# A nanobody against an EssD-like domain from Acrocarpospora pleiomorpha

The site poses a mixed chemical problem: acidic side chains, which are costly to bury without a partner, lie among hydrophobic ones, beside a strand and loops that offer backbone hydrogen bonds. It belongs to a type VII secretion system protein EssD-like domain-containing protein from Acrocarpospora pleiomorpha. All structures and binding changes here are computed predictions, not observations.

Target sequence: MYCNKQIPDDEEAAKYIKPPGWPKKNKLIGSQYEFARCHLIARQLGGAGKRDAGRDNLVTCYQKPVNNEYMKEIENDIRAAVEDGQNIGYTVIPEYDSDQSDKPDRIRMIAISGENDGLHVNACFLNQPVVQTNYGQNC

Starting nanobody: QVQLQESGGGLVQAGGSLRLSCAASGSILYISSMGWYRQAPGKQREFVAISKVAGTDYAGSVKGRFTISRDNAKNTVYLQMNSLEPEDTAVYYCNVEALRNSYWGQGTQVTVSA

Numbering is sequential along each chain, with no antibody scheme. Every replacement is in the binder and is made on the baseline, the best design so far.

## Contacts along the acidic helix

The first design is L29R+Y30H+V53I. In CDR1, Leu29 rests against target Asn122, Gly136 and Gln137, while Tyr30 lies on target Ile74, Asp77 and Val121 and hydrogen bonds to Asp77. Val53 in CDR2 contacts target Asp77 and Leu119, with a backbone hydrogen bond to Gln86. This design vs. the baseline: predicted weaker. It has no reliable pose, so the cause cannot be assigned to any one replacement, and all are dropped.

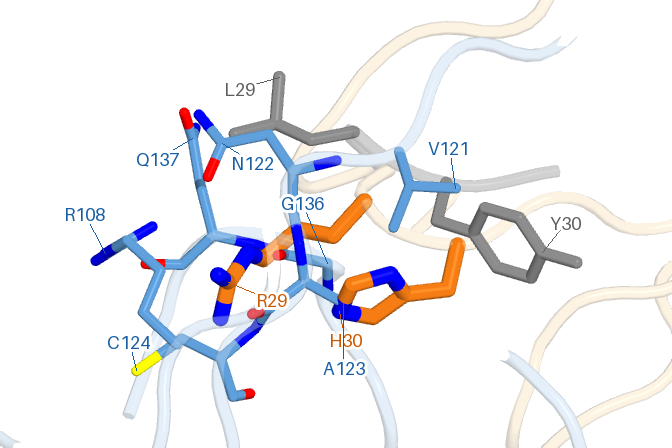
Y30H and L29R laid onto the earlier design's pose near target Val121, Asn122 and Gln137, with old side chains gray, new ones orange and target residues blue. The close-ups each come from a single predicted structure, whose polar contacts are dashed; the text follows the consensus of the predictions, so the two can differ.

R100D reverses a charge in CDR3, where Arg100 forms a salt bridge with target Glu69 and a backbone hydrogen bond to Glu73. The variant, modelled in complex with the target, is seemingly no different as a binder. Asp100 sits against target Thr133, and binder Leu29 trades its Gly136 contact for Gln132 and a backbone bond with Tyr135. Either the salt bridge is worth little or these shifts compensate. Arg100 stays.

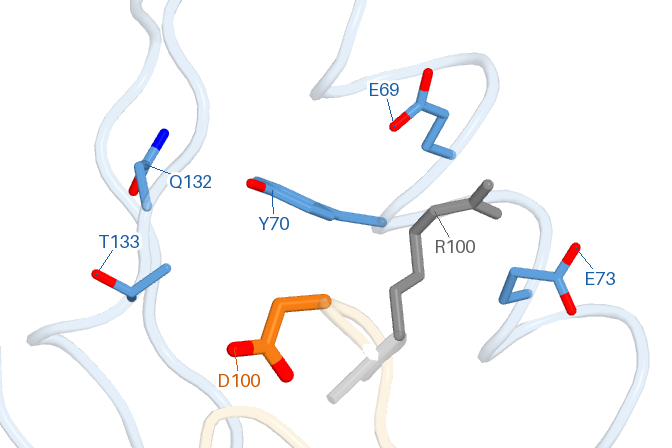
R100D with target Glu69, Glu73 and Thr133.

Y30W enlarges the ring that covers target Ile74 and Val121 and bonds to Asp77. Given Y30W, the variant is expected to fall short of the baseline in binding. Its placement is uncertain; perhaps the loop, with its present neighboring residues, cannot seat an indole. Tyr30 stays.

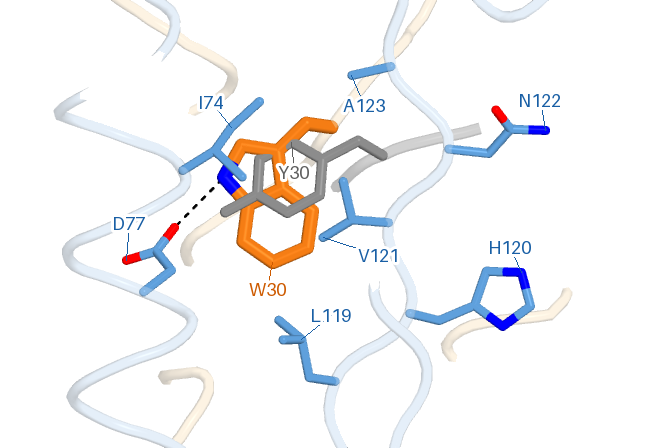
Y30W with target Ile74, Asp77 and Val121.

S27D+L99Q+R100V alters both CDR1 and CDR3. Ser27 has a backbone-to-backbone hydrogen bond with target Gly136, Leu99 leans on target Ile74, and Arg100 pairs with target Glu69. This design vs. the baseline: computed to be weaker, and set aside. No dependable complex emerges. A polar amide at a hydrophobic contact and an extra acid near an acidic surface are both plausible, unseparated causes.

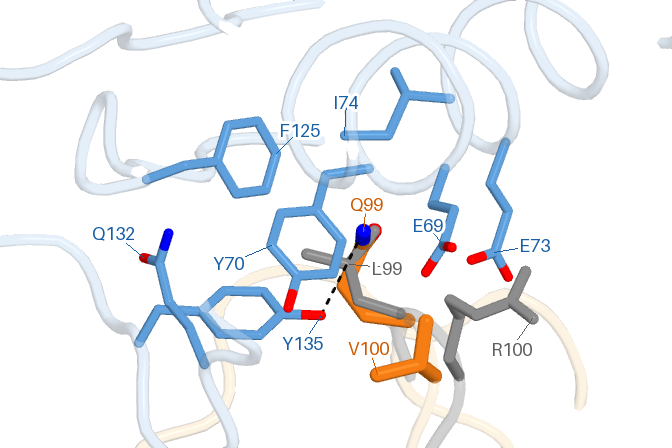
L99Q and R100V with target Glu69, Tyr70 and Ile74.

## CDR1 beside the target's strand and loop

I28V shortens Ile28, which only grazes target Gly136. The modelled I28V variant is seemingly no different as a binder. Val28 makes no lasting contact, suggesting that this side chain contributes little. The baseline is unchanged.

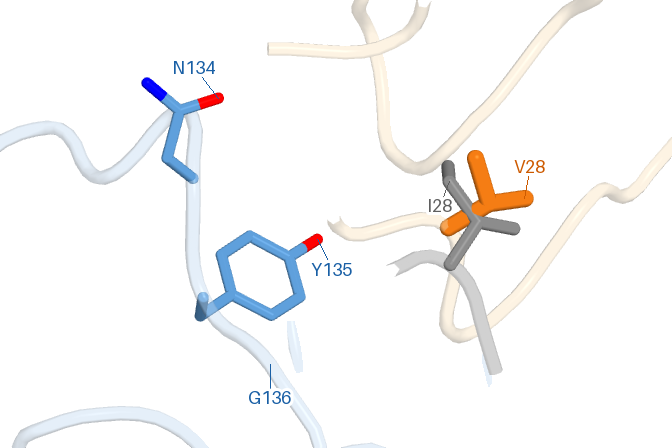
I28V with target Asn134, Tyr135 and Gly136.

I28L+L29Y+L99I changes Ile28 at the edge of target Gly136, Leu29 against target Asn122, Gly136 and Gln137, and Leu99 on target Ile74. Given these replacements, the variant is expected to bind less well than the baseline, and is discarded. The pose is unresolved. Tyrosine may crowd the target's strand and loop, though the other replacements could also be responsible.

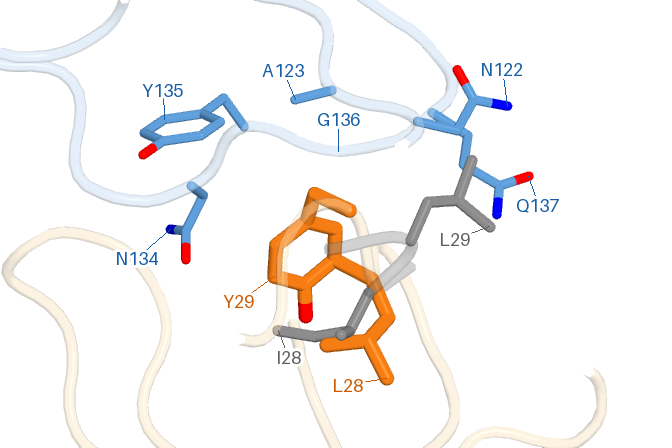
L29Y and I28L with target Asn122, Gly136 and Gln137.

L29V puts a smaller side chain where Leu29 meets target Asn122, Gly136 and Gln137. L29V vs. the baseline: predicted equivalent. Val29 keeps those contacts and adds target Ala123, so leucine's full length appears unnecessary. The replacement is not adopted.

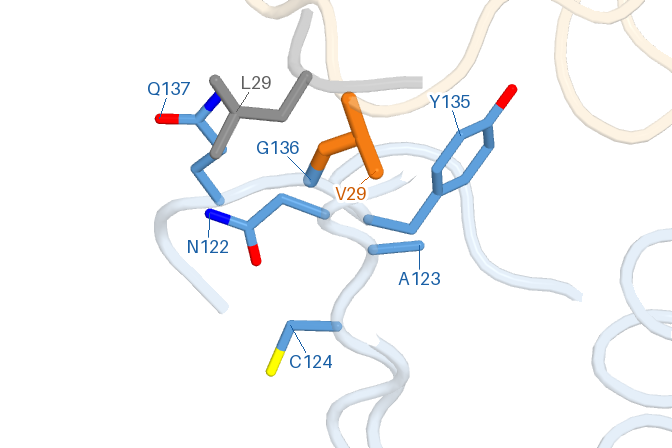
L29V with target Asn122, Ala123, Gly136 and Gln137.

## Aliphatic contacts across the CDRs

V53I adds a carbon to Val53, which sits on target Asp77 and Leu119 and bonds through its backbone to Gln86. In the modelled complex, the V53I variant is seemingly a weaker binder, and it cannot be positioned with confidence. The space probably fits valine closely. This replacement alone could account for the first design's result, so Val53 stays.

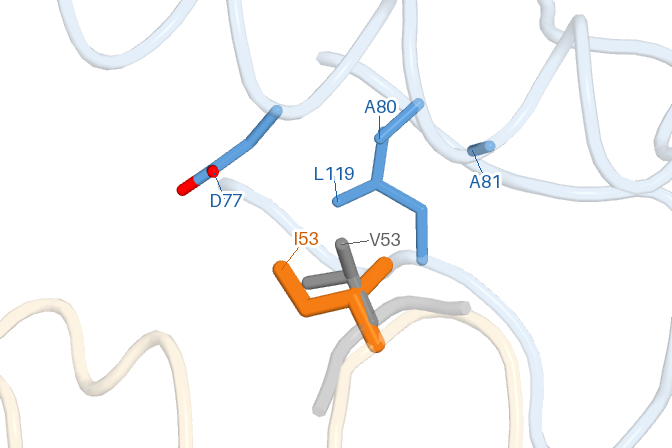
V53I with target Asp77, Ala80, Ala81 and Leu119.

S27R+L29T+L99I changes Ser27, backbone-bonded to target Gly136, along with Leu29 by target Asn122 and Leu99 on target Ile74. Given this combination, the variant is expected to trail the baseline in binding, and is dropped. There is no trustworthy pose to explain why. Both designs containing L99I rank lower, but neither isolates it.

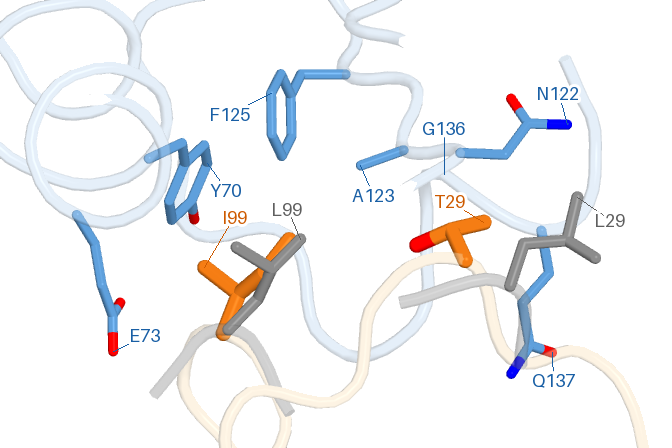
L29T and L99I with target Tyr70, Asn122, Phe125 and Gln137.

## CDR1 between loop and helix

S27G+S32R replaces Ser27, with its backbone bond to target Gly136, and Ser32, which just brushes target Glu73 and Asp77. S27G+S32R vs. the baseline: predicted stronger, making it the new baseline. Arg32 forms a salt bridge with Asp77, while Gly27 has no persistent contact. Binder Asn101 gains a hydrogen bond to the target Thr133 backbone, and Arg100 loses its bond to Glu73. Charge pairing and a more flexible loop may each help, but their shares are unknown.

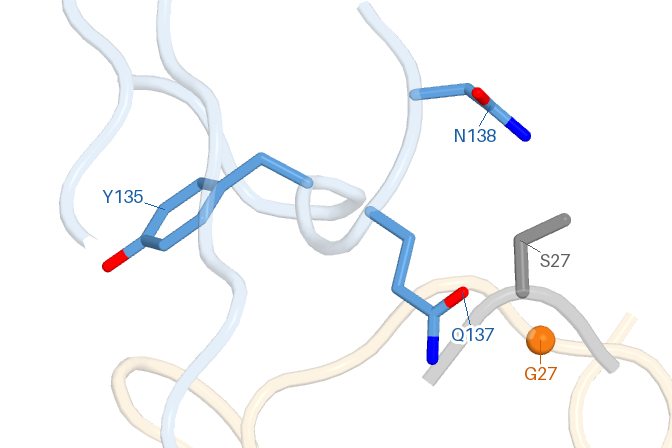
S27G with target Tyr135, Gln137 and Asn138.

L29G removes the side chain of Leu29, which in this baseline only skims target Thr133 through Gly136. The L29G variant, modelled with the target, is seemingly a stronger binder and is carried forward. Gly29 makes backbone-to-backbone hydrogen bonds with target Asn122 and Tyr135, and Gly27 makes one with target Gln137. Glycine probably allows a closer main-chain approach than leucine or valine does.

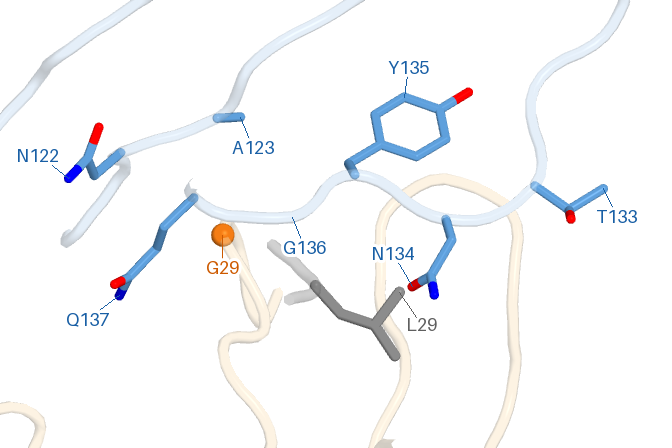
L29G with target Asn122, Tyr135 and Gln137.

## The hydrophobic patch and its rim

Y30L+L99R changes both residues on target Ile74. Tyr30 also covers target Leu119 and Val121 and bonds to Asp77, while Leu99 now also reaches target Tyr70, Phe125 and Tyr135. Given Y30L+L99R, the variant is expected to fall far short of the baseline in binding, and is discarded. No credible pose remains. Leucine cannot donate the bond to Asp77, and arginine brings charge into a hydrophobic cluster; either or both could be costly.

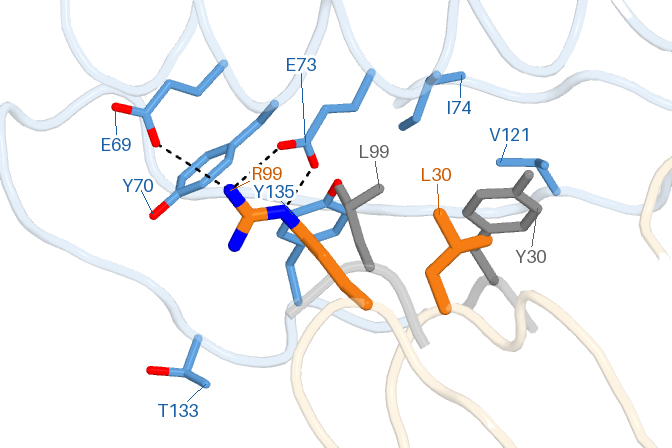
L99R and Y30L with target Tyr70, Ile74, Val121 and Tyr135.

A98L enlarges Ala98 in CDR3, which has no consistent target contact. A98L vs. the baseline: computed to be stronger, and adopted. Leu98 rests on target Asn134. Binder Ile28 gains a backbone hydrogen bond to target Gln137 and Arg32 adds a salt bridge with target Glu73, although Asn101 loses its bond to Thr133. The leucine likely fills space at the rim and helps settle the neighboring CDR1.

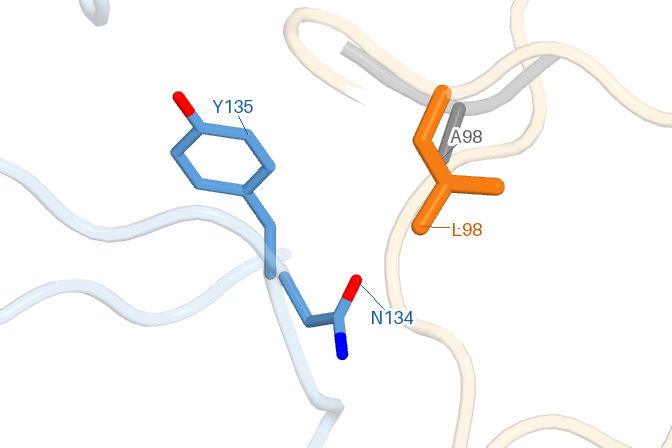
A98L with target Asn134 and Tyr135.

Y30W is now tested on this baseline, where Tyr30 lies on target Ile74, Asp77, Leu119 and Val121 and bonds to Asp77. Modelled in complex, the variant is seemingly no different as a binder, so Tyr30 stays. Trp30 keeps the Asp77 bond and reaches target Glu73 and Tyr135, but leaves Leu119. Binder Leu99 loses Ile74, while Arg100 picks up target Val131. The intervening replacements apparently let the indole fit, with gains and losses cancelling.

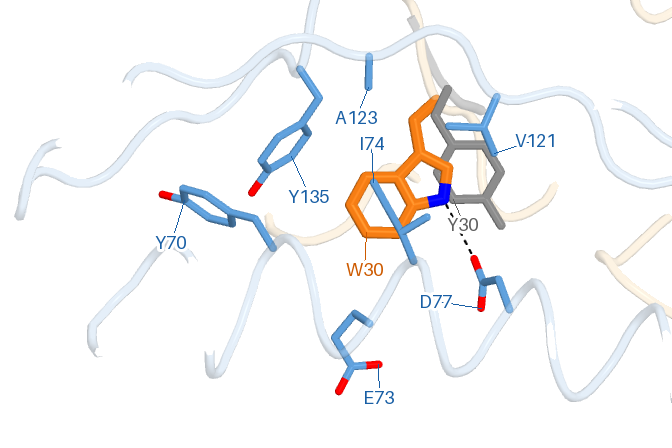
Y30W with target Glu73, Ile74, Asp77 and Tyr135.

Y30W+T56K+R100D replaces the same Tyr30, together with Thr56 in CDR2, which has no stable contact, and Arg100, which pairs with target Glu69 and lies against Tyr135. Given these replacements, the variant is expected to surpass the baseline in binding, and all are kept. Lys56 forms a salt bridge with target Asp117. Trp30 adds target Glu73, Phe125 and Tyr135, including a backbone bond with Tyr135. Asp100 hydrogen bonds to Tyr135 despite sitting near the like-charged Glu69. Binder Leu98 gains Tyr135, while Leu99 loses Ile74 and Tyr103 loses its bond to Asn134. Y30W alone is neutral here, as R100D was on the starting design, so Lys56 is a plausible contributor, but the replacements may act jointly.

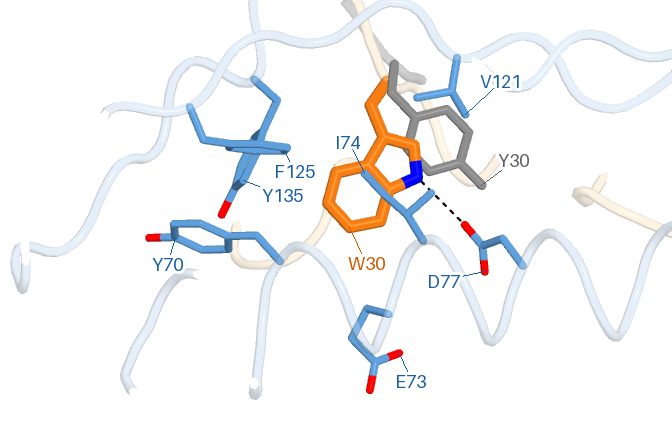
Y30W with target Ile74, Asp77, Val121, Phe125 and Tyr135.

## What the predictions favor at this site

The best design overall is S27G+L29G+Y30W+S32R+T56K+A98L+R100D. It has a confidently modelled interface and is predicted to bind far more strongly than the start.

Final nanobody: QVQLQESGGGLVQAGGSLRLSCAASGGIGWIRSMGWYRQAPGKQREFVAISKVAGKDYAGSVKGRFTISRDNAKNTVYLQMNSLEPEDTAVYYCNVELLDNSYWGQGTQVTVSA

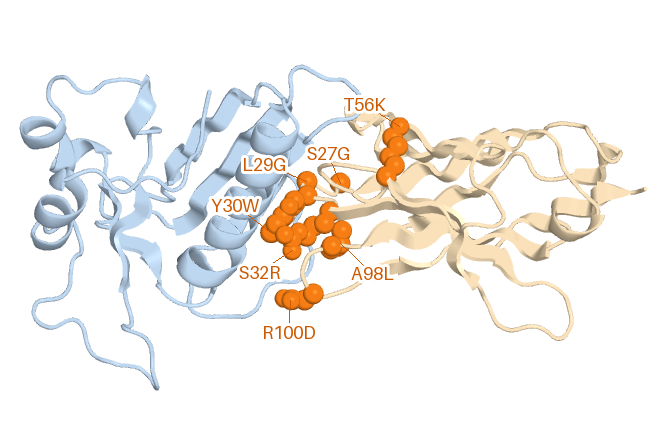
The final complex, with the target pale blue, the binder pale orange and side chains that differ from the start as orange spheres.

The predictions favor a CDR1 that pairs its backbone with target Asn122, Tyr135 and Gln137, using glycine at binder position 29 and, less certainly, 27. Position 30 suits a large aromatic that covers target Ile74 and Val121 and donates a hydrogen bond to Asp77: tyrosine throughout, or tryptophan in the later background. Leucines at binder positions 98 and 99 supply hydrophobic contact around target Tyr135 and Tyr70.

Positive side chains at binder positions 32 and 56 meet target Glu73, Asp77 and Asp117, although neither is tested alone. Position 100 accepts either charge. Binder Val53 fits against target Leu119, with the untested Ala54 and framework Asn72 contacting target Asp84 and Gly118, respectively.

The clearest things to avoid are isoleucine at binder position 53 and tryptophan at 30 in the starting background. Bulky residues at 29, nonaromatic residues at 30 and substitutes for Leu99 also look unfavorable, though that evidence comes only from combined replacements.